Interviewer: The target is the excisionase-family DNA binding domain from Actinomyces: MGVGAVSASVQERELARLVRAVEALADRVERLEGLLVSGAVEAPRTLSVDEVVRLTGAPRRMVLAAIRTGALPAVEVGERTRLVRPQDLDMWLERLERRSVDAA

The starting minibinder is: SQEEEDERLARWAHNGMSKEDIVRLLKNDDARYLEGAERDLGLKPSDITDVDVGIDHKKNEIEFNIDYRKDGKKEAVHVTMSPDALRRFRAQ

Structure prediction before any mutation:
């Protein structure tokens, strides 16, 4: 009888701990999902050549020339993939703006 | 949609066309060189150092940006082809 009673009480405590652990995990998952949906946890921000062209309206050949010369830093990933950091794009655009102003 | 199919075509060309394919494309009559650019560069596959292919949605053109080395110098050539022309080229 003592074994049965202790076993039942132990099972109740073990179940309660499991429920709390599951609830804590569910809360962590829900919080992580909320951060991803809200954009609070931002994915690594890099831009493909296609995205640079789309965002800037610059001719594709101009973007590629800038990458070739190093005016627009890019990282090669595997074969034929170039990734541009947004801060490097901003710097490149600032330089283009200054050339336009200077030529006026 | 047609736009999505043309984007897939450009990605296929970018990822899948060998340097030998690019040399053949550069000789194709449907390849349109940027105004003033020289045709018949006499390139071998080994001369090509980089290939970039994308789509220009404004003009509905597939753009080929090819870097090559000739006489010790790095050069680039820019060629366009309509999506339909590129599909015909691929079917060869």

Designer: All structures and binding effects here are computed predictions, not experimental measurements.

Interviewer: The first design mutates the binder with A13G+L34K+A76G. L34 rests against target R61, while A13 and A76 graze target R80 and R68, respectively. What happens?

Designer: It comes out far behind the start in the prediction, with no reliable placement on the target. Lysine may repel R61, and the glycines may loosen a helix and a strand, but these effects can't be separated.

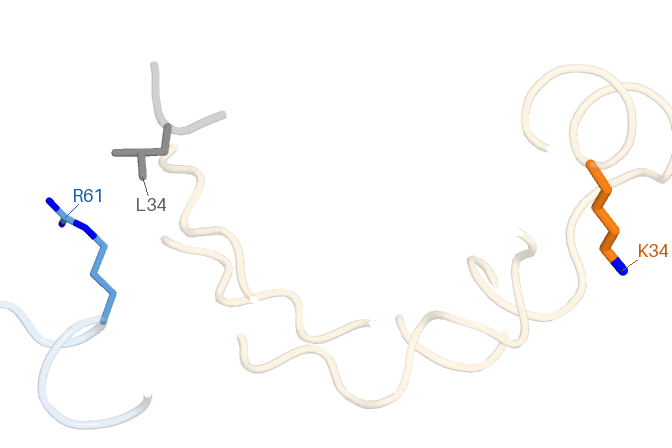
L34K overlaid on the earlier pose near target R61, with the old side chain gray, the new one orange and the target's residues blue. In every panel, a dashed line is a polar contact in that particular model; the text counts only contacts that most of the models share.

Interviewer: What about V53D, where the binder's first strand brushes target R60?

Designer: It is predicted to bind much more weakly. No dependable complex emerges, despite the nearby positive charge. Perhaps the strand needs valine, which suits a sheet better than aspartate does.

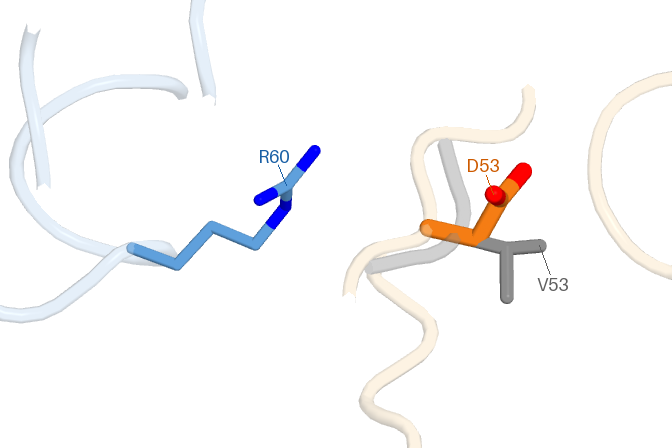
V53D overlaid on the earlier pose beside target R60.

Interviewer: And D50Y+V51Q? Binder D50 forms a salt bridge with target R82 but sits near the target's acidic E76, and V51 lies against target R80.

Designer: The modelled interaction gets far weaker, so the start remains the incumbent. The pose is uncertain, and either mutation could be responsible.

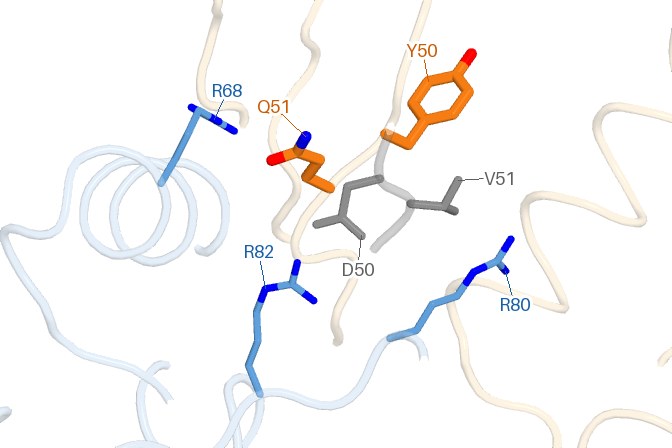
D50Y+V51Q on the earlier pose, with target R68, R80 and R82.

Interviewer: How does D50F do alone, replacing that same aspartate near target E76 and R82?

Designer: It comes out ahead in the prediction and becomes the incumbent. The ring lies against target E79, R80, T81 and R82. Binder V51 gains a backbone-to-backbone hydrogen bond with target E79, and salt bridges link binder K19 to target E79 and binder D67 to target R82. Removing a repulsion and covering the target's loop probably outweigh the lost bridge.

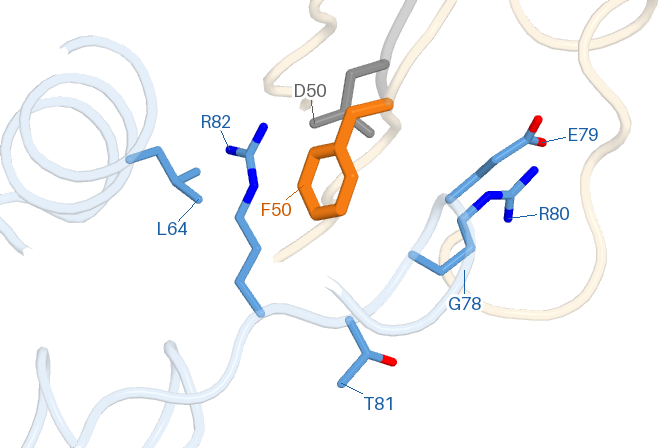
D50F among target E79, R80, T81 and R82.

Interviewer: With F50 kept, what does A13G+G54Q+K74R do? The old residues lightly touch target R80, R60 and R68, in that order.

Designer: Predicted binding falls sharply, and the binder finds no convincing position. Glycine may destabilize its helix, or glutamine may crowd its first strand.

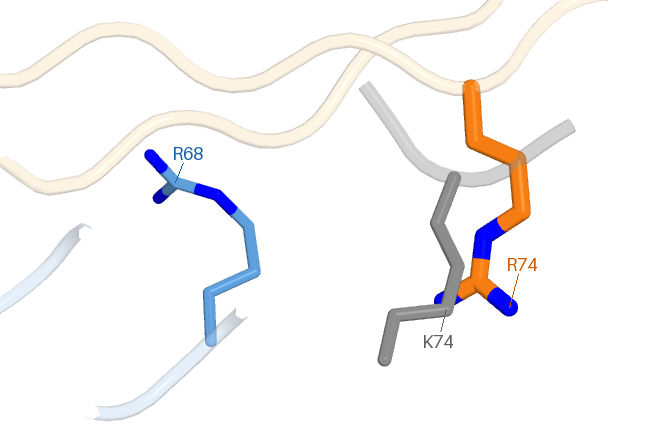
K74R superimposed on the earlier pose near target R68.

Interviewer: Take H14D+E63Y+H78E. Binder H14 leans on target R80 and hydrogen-bonds to it, E63 skims target R60, and H78 meets target R61.

Designer: This design lands far behind in the prediction, without a trustworthy pose. Adding acids near arginines isn't enough here, possibly because the hold of H14 on R80 is disturbed.

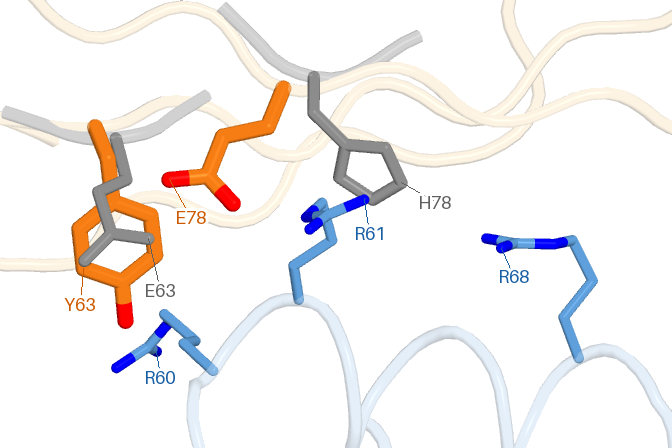
E63Y+H78E on the earlier pose, with target R60, R61 and R68.

Interviewer: Next is F50Y+D52L+D67P. Binder F50 covers the target's loop, D52 pairs with target R60 and touches L64, and D67 pairs with target R68 and R82.

Designer: The modelled interaction becomes much weaker, and its geometry is unresolved. Both acids are gone, and proline tends to break strands, so tyrosine needn't be the cause.

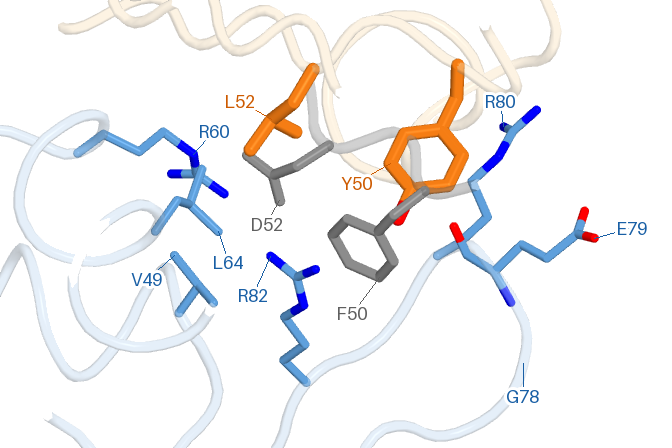
F50Y+D52L on the earlier pose, with target R60, L64, E79, R80 and R82.

Interviewer: What of D52E, which keeps the charge facing target R60 and L64?

Designer: It is predicted to bind far more weakly, with no settled pose. The extra methylene may misplace the carboxylate, which suggests that reach matters here.

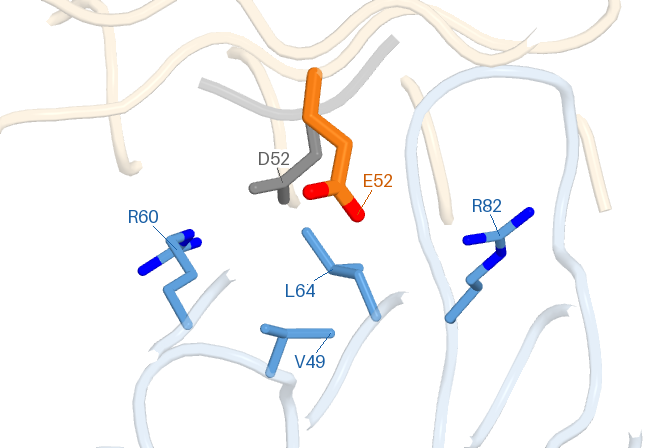
D52E on the earlier pose, with target V49, R60, L64 and R82.

Interviewer: How about E35D+T49V+H78N? Binder E35 and H78 both lie against target R61, E35 with a salt bridge, and T49 grazes target E79.

Designer: The modelled interaction gets stronger, and all three mutations carry forward. D35 keeps the bridge without the packing, N78 still meets R61, and binder V49 stays peripheral. Binder F50 now also reaches target E76. These modest shifts don't reveal which mutation helps.

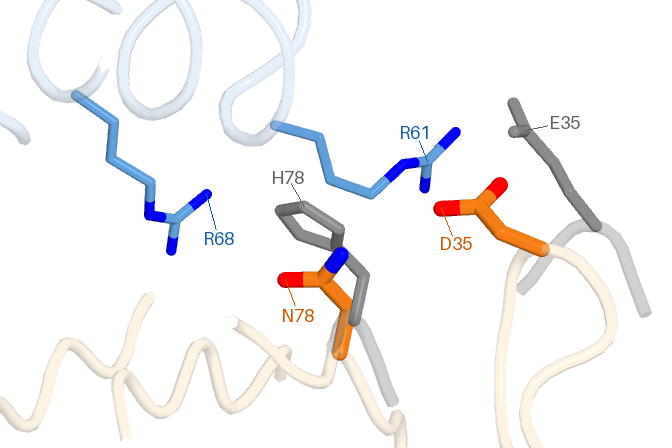
E35D+H78N with target R61 and R68.

Interviewer: Then V51I+A76D? Binder V51 bonds to the backbone of target E79 and rests on R80, while binder A76 touches target R68.

Designer: This one is predicted to bind more tightly and takes over as the incumbent. I51 preserves valine's contacts, binder D76 adds a salt bridge to R68, and binder E63 settles against target R60. The new charge pair is a plausible reason, though the larger isoleucine may contribute.

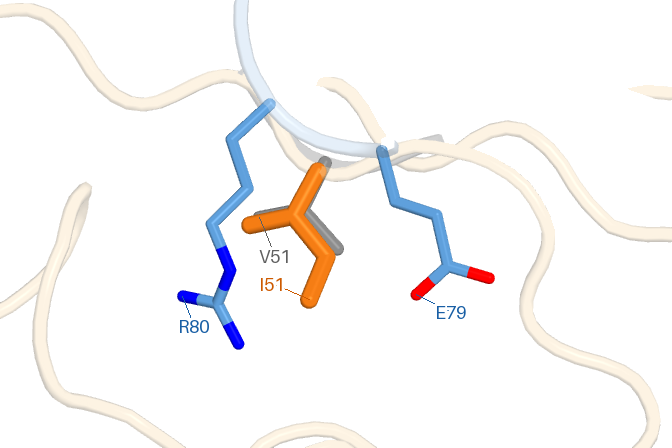
V51I beside target E79 and R80.

Interviewer: E38L changes a binder loop residue with no lasting target contact. Does it matter?

Designer: It drops far behind in the prediction, and no reliable complex forms. Contacts don't explain this; the loop's shape might be affected.

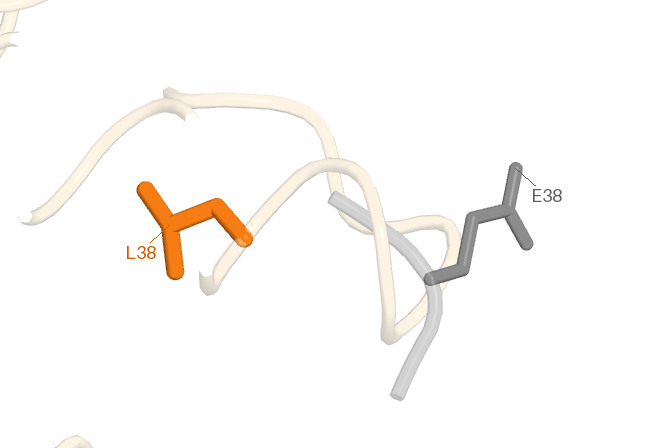
E38L on the earlier pose, with no target residue close enough to draw.

Interviewer: And D67N, at the binder aspartate that bridges target R68 and R82?

Designer: Expected binding is much weaker, and the placement becomes doubtful. Asparagine is similar in size but neutral, so the negative charge probably matters between those arginines.

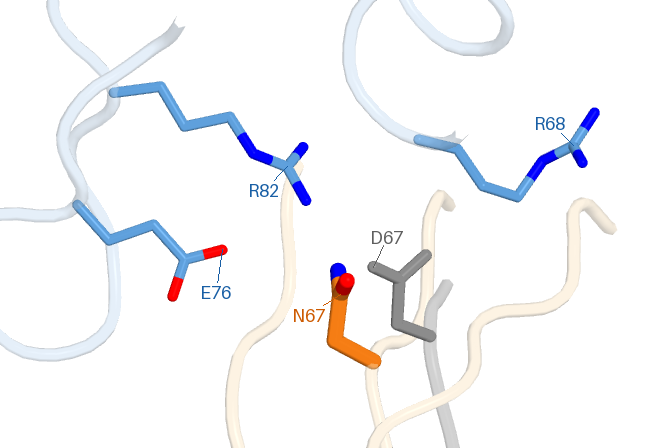
D67N with target R68, E76 and R82.

Interviewer: Consider D52V+D76G. Binder D52 pairs with target R60 and touches L64, and binder D76 pairs with target R68.

Designer: The modelled interaction weakens greatly. V52 fits against R60 and L64, but G76 hardly reaches R68, and both salt bridges vanish. Their loss likely outweighs gains elsewhere, including a bridge from binder D35 to target R61.

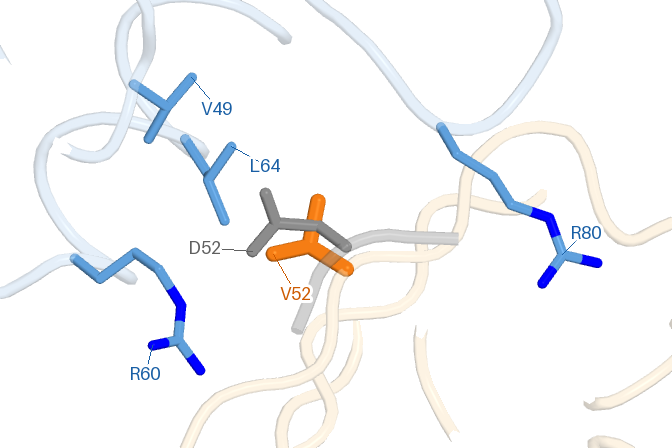
D52V with target V49, R60, L64 and R80.

Interviewer: Where does I51K+E63Q land? Binder I51 holds target E79 and R80, and E63 lies along target R60.

Designer: Far behind the incumbent in the prediction, with no clear docking position. Both mutations make the binder more positive near arginines, which may be the problem.

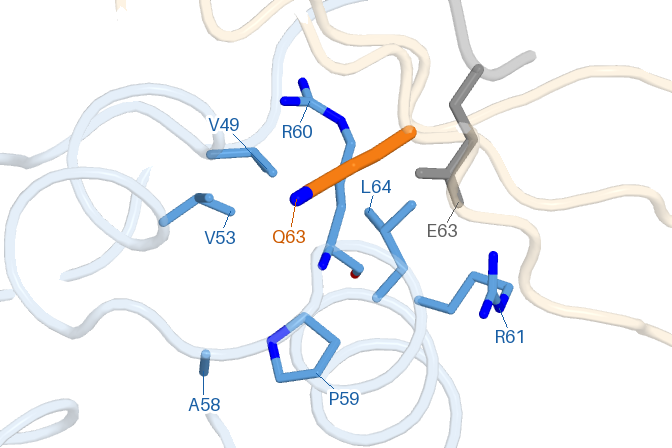
E63Q on the earlier pose, with target residues including R60, R61 and L64.

Interviewer: What about G16Y+K19S+V53Y? Binder G16 brushes target R80, K19 pairs with target E79, and binder V53 skims target D50 and R60.

Designer: Much weaker binding is predicted, and the arrangement is uncertain. Serine can't keep the salt bridge, and the tyrosines may be too bulky.

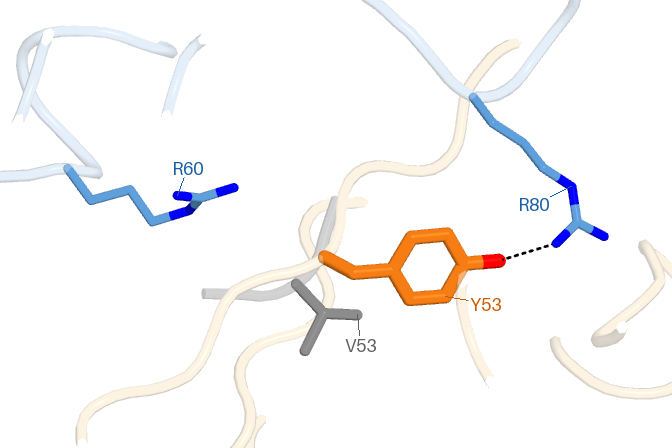
V53Y with target R60 and R80.

Interviewer: And N15E, where the binder's first helix just reaches target R80?

Designer: It comes out about level in the prediction, so the incumbent keeps N15. The glutamate also only grazes R80, and binder H14 loses its packing there. The added charge seems poorly placed for a salt bridge.

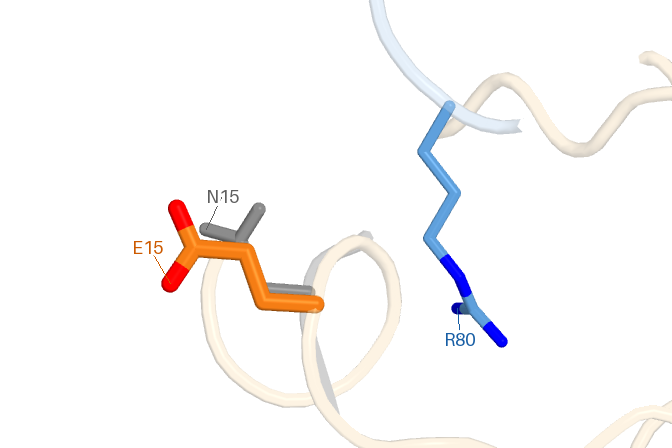
N15E beside target R80.

Interviewer: How does A13R+E63K fare? Binder A13 has slight contact with target R80, and E63 rests on target R60.

Designer: The modelled interaction gets far weaker, leaving no credible pose. Repulsion from those arginines is a reasonable guess for either mutation.

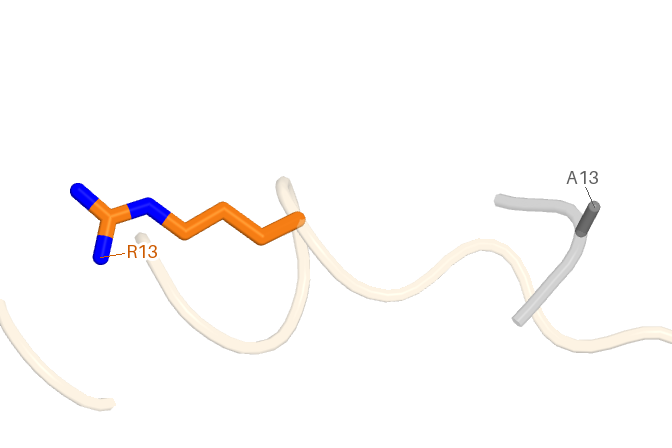
A13R on the earlier pose, with no target residue near enough to show.

Interviewer: What does V53L+N78Q do? Binder V53 grazes target D50 and R60, and N78 sits against target R61.

Designer: It is predicted to bind much more weakly. Yet L53 makes a backbone hydrogen bond to R60, and Q78 still meets R61, while binder E63 shifts from R60 to R61. The contacts don't readily explain so large a loss.

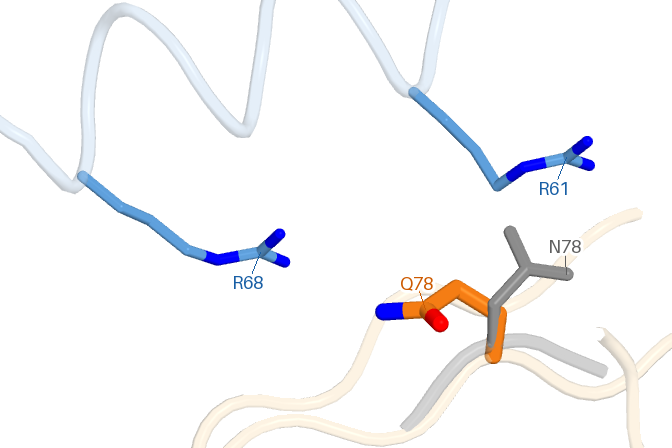
N78Q with target R61 and R68.

Interviewer: And N65Q+D76Q? Binder N65 touches target L64, and binder D76 has its salt bridge to target R68.

Designer: That design falls far behind in the prediction. Q65 keeps its contact and Q76 hydrogen-bonds to R68, but that arginine loses its bridges to binder positions 76 and 67. Binder D67 now sits near the like-charged target E76, and binder L34 loses target R61. A new bridge from binder K74 to target E76 apparently can't compensate.

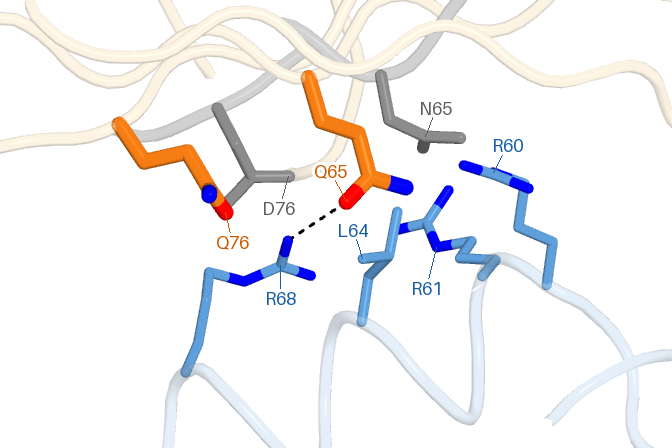
N65Q+D76Q with target R60, R61, L64 and R68.

Interviewer: Which design is best overall?

Designer: The one carrying E35D+T49V+D50F+V51I+A76D+H78N, which has a confidently modelled interface and is predicted to bind far more tightly than the start: SQEEEDERLARWAHNGMSKEDIVRLLKNDDARYLDGAERDLGLKPSDIVFIDVGIDHKKNEIEFNIDYRKDGKKEDVNVTMSPDALRRFRAQ

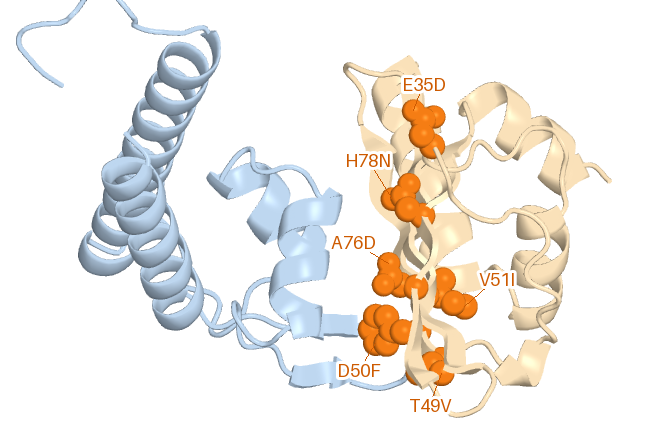
The whole final complex, with the target pale blue, the binder pale orange and side chains that differ from the start as orange spheres.

Interviewer: So what does this target want from a binder?

Designer: The predictions favor precisely placed acids facing its arginines: binder D52 for target R60, binder D67 for target R68 and R82, and binder D76 for target R68. Single mutations point to length at position 52 and charge at 67.

At the target's loop, they favor phenylalanine at binder position 50 and a branched hydrophobic residue at 51, whose backbone pairs with target E79. Binder K19 supplies a positive partner for that glutamate, while binder H14 and the M17 backbone hydrogen-bond to target R80. Along the target's helix, binder L34 and N78 cover R61, binder E63 meets R60, and binder N65 meets L64.

They disfavor neutralizing the key aspartates, lengthening D52, or replacing binder V53 or E38, however peripheral those two look. New positive charges near the target's arginines, and glycine or proline introduced into helices and strands, also appear unfavorable, though that evidence comes only from combined mutations.